Side-chain changes in a minibinder against a Bacillus cell wall binding protein

The target is a cell wall binding repeat-containing protein from the Bacillus cereus group, or possibly one domain of it: MYIGGLQLRDKAYYFGYDVVMHTDWLFVPDDNYSFKTYYFGDDGVMKTGWQEIDGTKFYFGSDGVKHKDRWSLINGTWQHFDKYGTWSPPEKGAKWVVENNKRYYIKSNGAKHTGWLALGYTTFYFGSDGEMLTGLLQLEGKTYYFVENGEMHIGGLQLGDKTYYFNYDGVAKDI

The starting design is a 69-residue minibinder: QRPFRDFASVRQEEIDDLIQEVIPINPKKKRPTFSILFAKDGKNYILTVIIDRLGPGEYRITKRARELQ

Modelled complex:
């Protein structure tokens, strides 16, 4: 019985059962109630790097694993991927910068962004010094939550002993 | 050549969550398909999930599990 990756001439394949070549999406559970996610073309070749699949852009590491819920340094440029692995493209001429363990969004005019920022389906918030903020935030009498990757949370969330519900605007319910 | 790798178990809720994840990320594909590797009762399996779009908001879900040898 053969299972696992096979590399031939800079291409990798997966033969998951009875040497039958896999195609399309593959999810492999890990220890944290999440999945490593792979994609194989119609020829069975594991995708790596930047890929557009059915109109959506993703990034796969050299190990074939889709980047999701993270920041990735790709060819010298920081990129954001949401919880599903959907790329959050910077505005033209803008870029992400990390300095002293703080993250900044530098606009095309060279200035640091402050306040609210929406890129694709992801919303971020920046403090007055330009640093990206995470965690529970009180803004104008409303409560928001930004996950560690900077993404504004929507939906239910357990933090310690307390359960929050954030609406589609990111605002916690008043109760 | 390599030993058969042990996979984590998978709950039904996690499978349902993956179905809900795949539906919107493949909007133009009539029949999105994906596979899940998992372990149950000391054995390894692959589950293939096929999502047939029947019309707006209407789907038929086919699940086929096979034990890996």
């Amino acid at each position: 019985m053969y299972i696992g990756g096979l590399q031939l001439r800079d291409k990798a394949y997966y033969f998951g059962y009875d040497v039958v070549m896999h195609t399309d999406w593959l999810f492999v559970p890990d220890d944290n109630y999440s999945f490593k996610t792979y994609y194989f073309g119609d020829d069975g070749v594991m995708k790596t790097g930047w890929q557009e699949i059915d109109g959506t852009k993703f990034y796969f590491g050299s190990d074939g694993v889709k980047h999701k819920d993270r920041w990735s340094l790709i060819n010298g440029t920081w990129q954001h991927f949401d919880k599903y692995g959907t790329w959050s493209p910077p505005e033209k001429g803008a870029k992400w910068v990390v300095e002293n363990n703080k993250r900044y969004y530098i606009k095309s005019n060279g200035a640091k962004h402050t306040g609210w920022l929406a890129l694709g389906y992801t919303t971020f918030y920046f403090g007055s010094d330009g640093e990206m903020l995470t965690g529970l935030l009180q803004l104008e009498g409303k409560t928001y939550y930004f996950v560690e990757n900077g993404e504004m949370h929507i939906g239910g969330l357990q933090l310690g002993d307390k359960t929050y519900y954030f609406n589609y605007d990111g605002v916690a319910k008043d109760i | 050549q390599r030993p058969f790798r042990d996979f984590a178990s998978v709950r039904q809720e996690e499978i349902d969550d993956l179905i809900q994840e795949v539906i919107p990320i493949n909007p133009k594909k009539k029949r999105p398909t994906f596979s899940i590797l998992f372990a149950k009762d000391g054995k390894n399996y692959i589950l293939t999930v096929i999502i047939d779009r029947l019309g707006p908001g209407e789907y038929r879900i086919t699940k086929r599990a096979r034990e890996l040898q």

At the site, the binder's first strand pairs with the backbone of target Trp25 and Phe27. Its first helix covers those two side chains and target Phe35, while salt bridges reach target Asp18, Asp24 and Lys66. All structures and binding outcomes here are computer predictions, not measurements.

The first candidate combines L37E and R66M. Binder Leu37, in the first strand, rests against target Tyr14, Leu26 and Val28, while Arg66, in the third, touches target Tyr17 and pairs with Asp18. Introducing both changes lowers the predicted affinity, so the start remains the running best. The variant cannot be placed reliably on the target. A charge in a hydrophobic patch or a lost salt bridge could each be responsible.

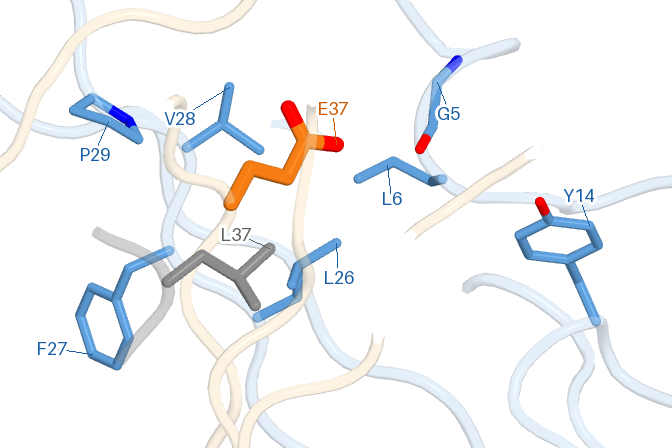
L37E near target Tyr14, Leu26 and Val28, with the old side chain gray, the new one orange and target residues blue. Only one of the repeated predictions is pictured each time, with dashes for its possible hydrogen bonds; a bond that most other predictions lack is treated as absent in the text.

Next come two loop changes, V10I and K29R. Binder Val10 touches target Pro29 and Phe35, and Lys29 forms a salt bridge with target Asp24. Together they seem not to matter for predicted binding, and neither is kept. The binder shifts: Arg29 adds a bridge to target Asp54, while Ile10 loses target Pro29. Gains and losses may cancel.

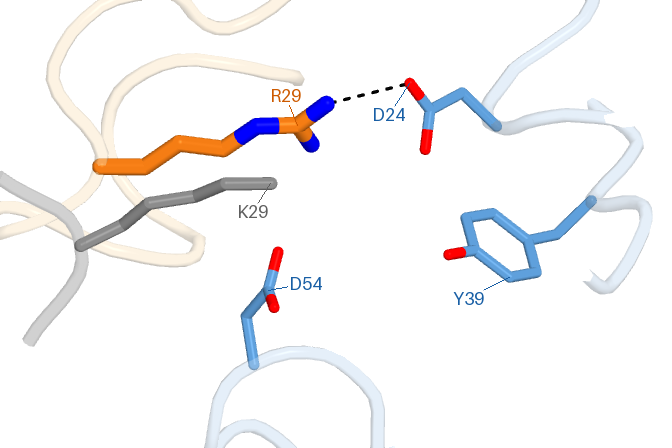
K29R with target Asp24, Tyr39 and Asp54.

R2I and A8R alter the binder's opening loop, where Arg2 has no steady partner and Ala8 touches target Pro29. This variant is predicted to bind far more strongly than the running best, and takes its place. Ile2 settles against target Tyr14, Leu26, Tyr38 and Phe40. Arg8 lies along target Pro29, Asp31 and Asn32 and hydrogen-bonds to the backbone of Asp31 and Ser34. Both hydrophobic burial and polar anchoring plausibly secure the loop, though their shares cannot be separated.

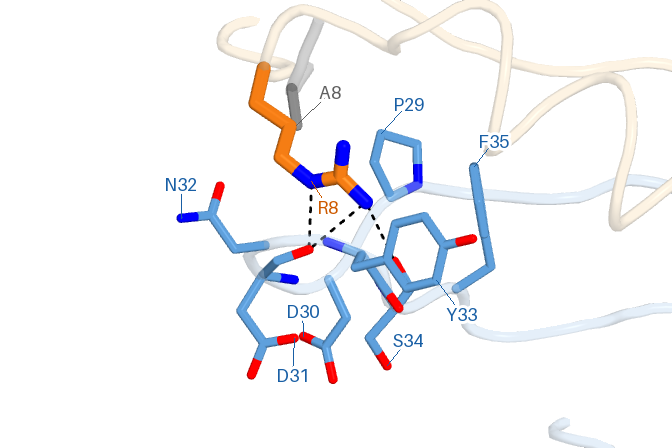
A8R beside the target stretch from Pro29 to Phe35.

F4Y and F34W enlarge two aromatic residues. Binder Phe4, in the opening loop, touches target Ile3 and Gly4, and Phe34, in the first strand, meets target Trp25 and Phe27. Introducing the pair sharply lowers the computed affinity, and it is dropped. Both new rings keep the same partners, but binder Glu21 loses its bridge to target Lys66. Extra bulk may disturb the fit, although the contacts hardly explain so large a fall.

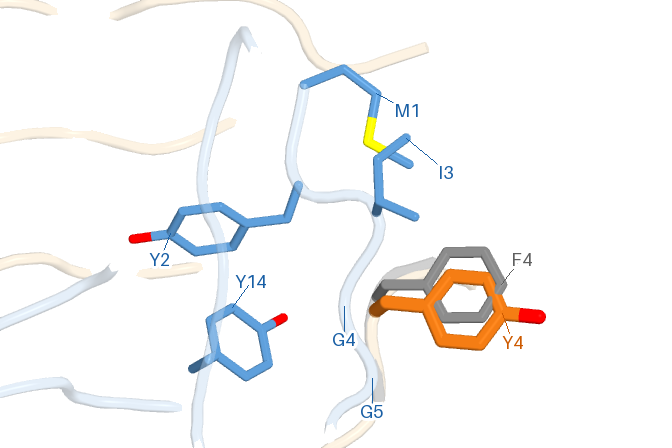
F4Y near target Ile3, Gly4 and Tyr14.

E14L replaces a first-helix glutamate that lies against target Tyr33 and Phe35 and hydrogen-bonds to the Tyr33 backbone. The change seems to hurt predicted binding badly and is set aside. Leucine touches both rings but cannot make that bond, and binder Pro3 and Phe7 lose contacts too. A polar tip here may help seat both the helix and the opening loop.

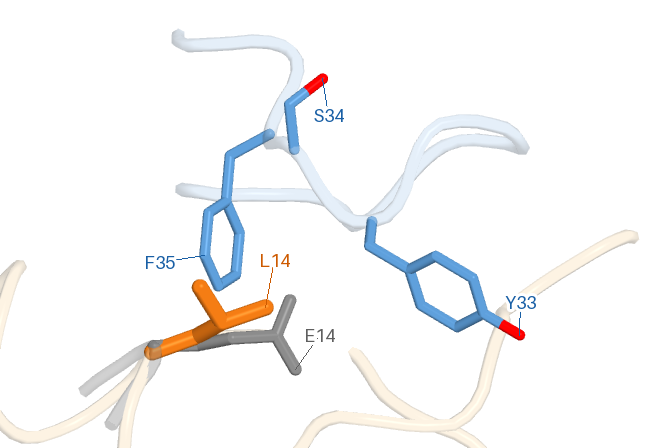
E14L with target Tyr33, Ser34 and Phe35.

I46T falls in the second strand, where binder Ile46 only grazes target His22 and Leu26. The variant is expected to bind about as strongly as the running best, which stays. Thr46 has no steady contact, and there was probably little to lose.

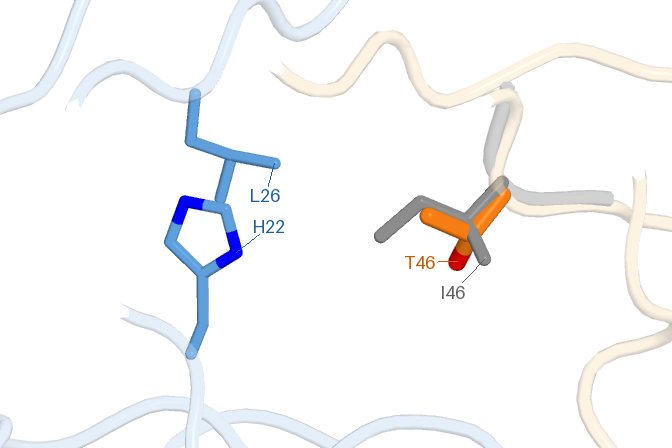
I46T near target His22 and Leu26.

P24R changes a first-helix proline that makes no lasting contact with the target. Introducing it raises the predicted affinity, and it joins R2I and A8R in the running best. Arg24 forms a salt bridge with target Asp82, hydrogen-bonds to Thr86 and lies against Tyr84 and Tyr121. The long, positive side chain likely helps by reaching an acidic and aromatic patch that proline cannot.

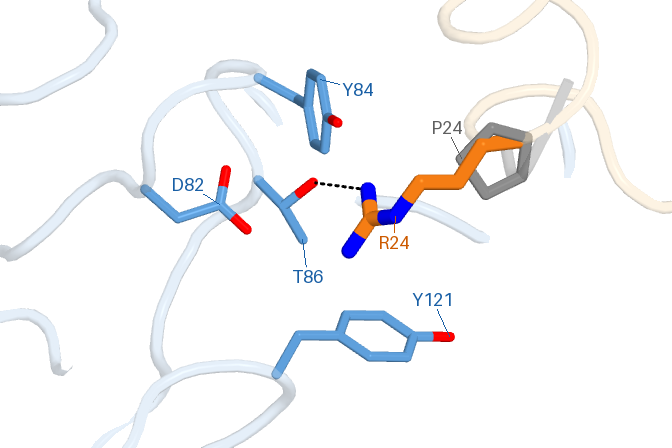
P24R with target Asp82, Tyr84, Thr86 and Tyr121.

N26Q and P32S sit in the loop after that helix. Binder Asn26 brushes target Trp25, Ile53 and Asp54, while Pro32 has no regular partner. The changes appear to make little difference to modelled binding and are not kept. Gln26 hydrogen-bonds to target Trp25, but binder Lys28 and Lys29 lose their backbone bonds to target Asp54, perhaps an even trade.

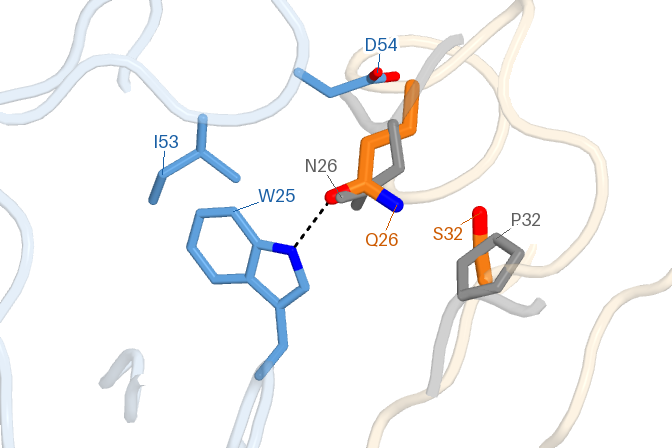
N26Q and P32S with target Trp25, Ile53 and Asp54.

In the same loop, K28R replaces a lysine that touches target Asp54 and makes a backbone hydrogen bond with it. The variant's predicted binding is about level with the running best, which is retained. Arg28 preserves both interactions, although binder Arg24 loses its bond to target Thr86.

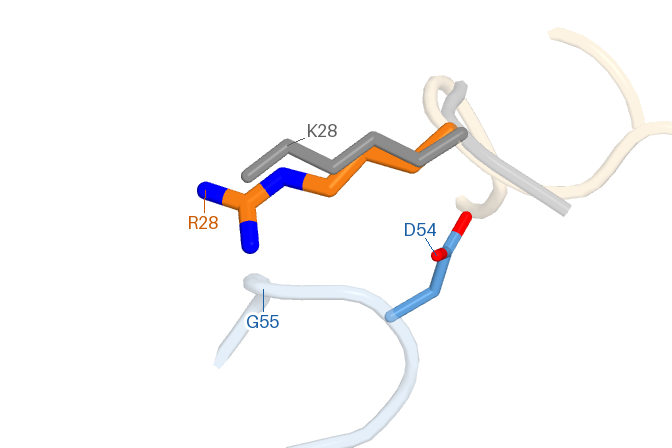
K28R beside target Asp54 and Gly55.

K28N swaps that same lysine, next to target Asp54, for a shorter, neutral residue. This leaves the computed affinity about where it was, and the lysine stays. Asn28 makes the same contacts, suggesting that the backbone matters more here than length or charge.

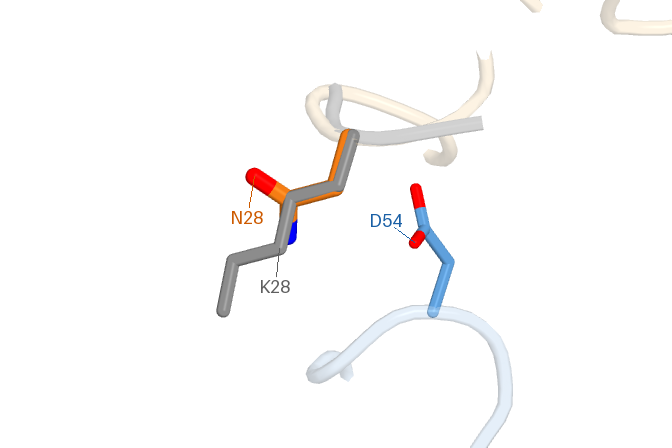
K28N beside target Asp54.

Another candidate pairs F4Y with L37Y. Binder Phe4 now touches target Gly4, and Leu37 sits against target Tyr14, Leu26 and Val28. The pair seems neutral for predicted binding and is not adopted. Tyr37 keeps the strand pairing and hydrogen-bonds to target His22, but Tyr4 only skims target Tyr17, and binder Ile2 loses some packing. That F4Y is tolerated here casts suspicion on F34W in the earlier pair, without proving it responsible.

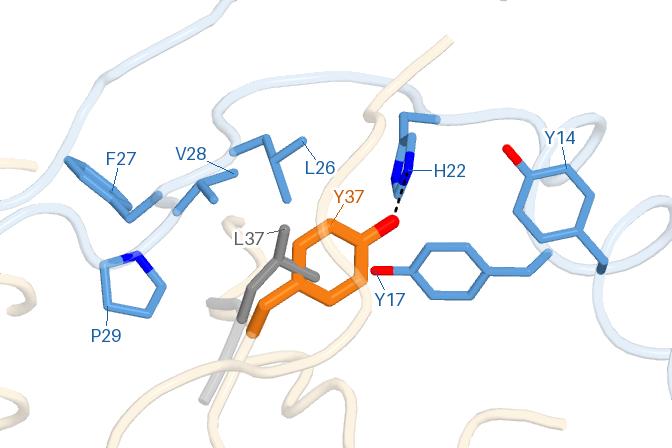
L37Y among target Tyr14, His22, Leu26 and Val28.

V10F and S35F add two rings. Binder Val10 contacts target Pro29 and Phe35, while Ser35, in the first strand, pairs backbone to backbone with target Trp25 and Phe27. The variant is predicted to bind less strongly than the running best and is discarded. The pairing survives and the binder's new Phe35 touches target His22, but its Phe10 finds no steady partner and Ile2 loses much of its packing. A ring at position 10 may be too large for the loop to sit properly.

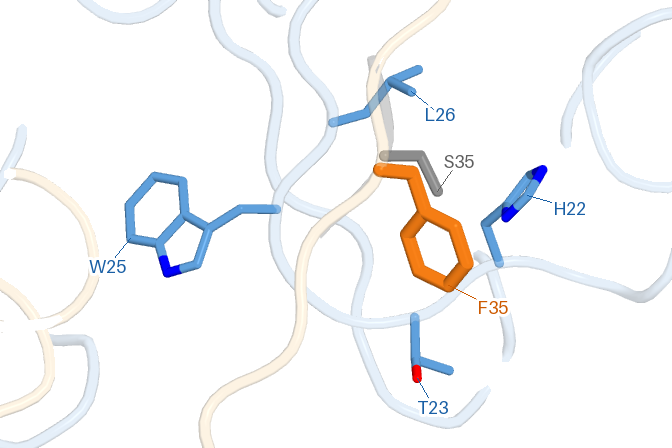
S35F near target His22, Trp25 and Leu26.

E13G removes a first-helix side chain that makes only glancing contact with target Tyr33. Introducing it roughly maintains the predicted affinity, and the running best stands. Gly13 has no stable contact, and target Tyr33 now meets binder Arg8 instead of Glu14. The side chain at position 13 appears dispensable.

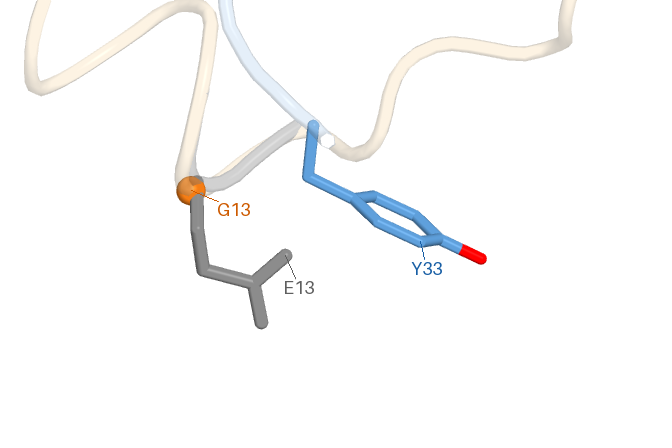
E13G beside target Tyr33.

S35Y and I36W change neighbors in the first strand. Binder Ser35 makes the backbone bonds to target Trp25 and Phe27, and Ile36 lightly touches target Phe27 and Phe35. The combination seems to hurt modelled binding severely and is rejected. Trp36 presses against target Pro29 and Phe35, but Tyr35 loses the backbone bonds, and binder Phe7 and Val10 lose contacts. The added bulk probably pries at the paired strands and crowds the opening loop.

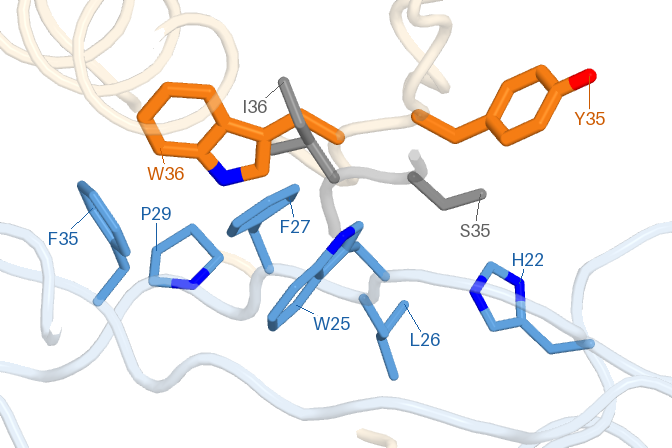
S35Y and I36W with target Trp25, Phe27, Pro29 and Phe35.

E14Y and L18F put rings on the first helix. Binder Glu14 lies against target Tyr33 and Phe35, by now without its earlier hydrogen bond, and Leu18 covers target Phe27 and Phe35. The variant is expected to bind more weakly than the running best and is not kept. Phe18 retains both partners, but Tyr14 loses target Tyr33, and binder Phe7 and Arg8 give up contacts. As with E14L, a disturbed opening loop may be the cause, though either change could contribute.

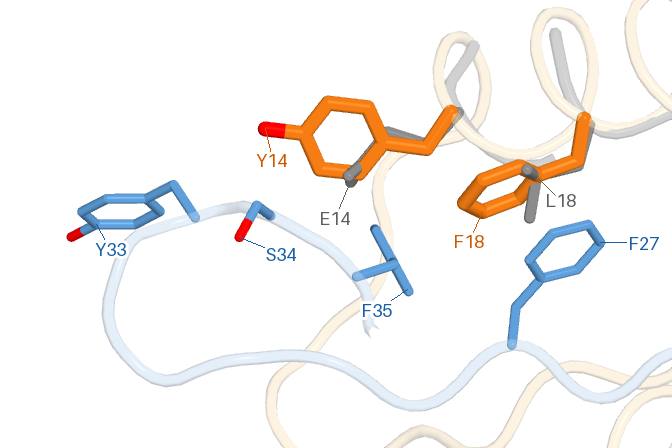
E14Y and L18F with target Phe27, Tyr33 and Phe35.

The best design overall carries R2I, A8R and P24R. Its interface is modelled with confidence, and it is predicted to bind far more strongly than the start: QIPFRDFRSVRQEEIDDLIQEVIRINPKKKRPTFSILFAKDGKNYILTVIIDRLGPGEYRITKRARELQ

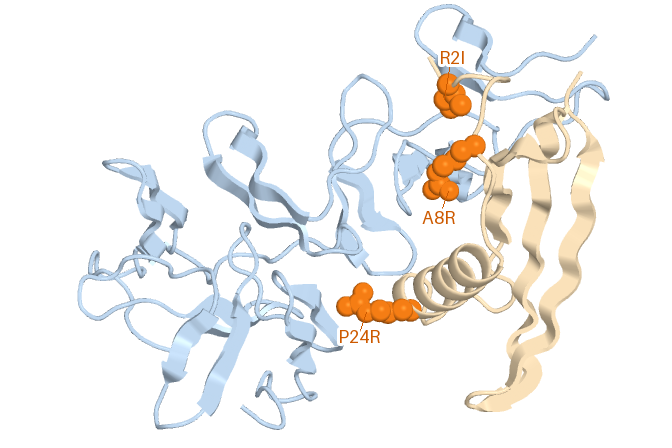
The whole final complex, with the target pale blue, the binder pale orange and the side chains changed by R2I, A8R and P24R as orange spheres.

The predictions favor a binder that keeps its strand paired with target Trp25 and Phe27 through positions 35 and 37, with hydrophobic Leu18, Val22, Ile25 and Phe34 covering those target rings. Around this core, they favor a hydrophobic residue at binder position 2 for the target's Tyr14, Leu26, Tyr38 and Phe40 patch, together with arginine at 8 for the target loop around Asp31. Arginine at 24 extends the interface to target Asp82 and the nearby tyrosines.

They also favor keeping glutamate at binder position 14, a compact hydrophobic residue at 10, and leucine or possibly tyrosine at 37, while positions 13, 28 and 46 tolerate the changes tried. Leucine at 14 is best avoided. On the evidence of paired changes only, so are a negative charge at 37, loss of Arg66, and larger aromatic side chains at 10, 14, 18 and 34 to 36.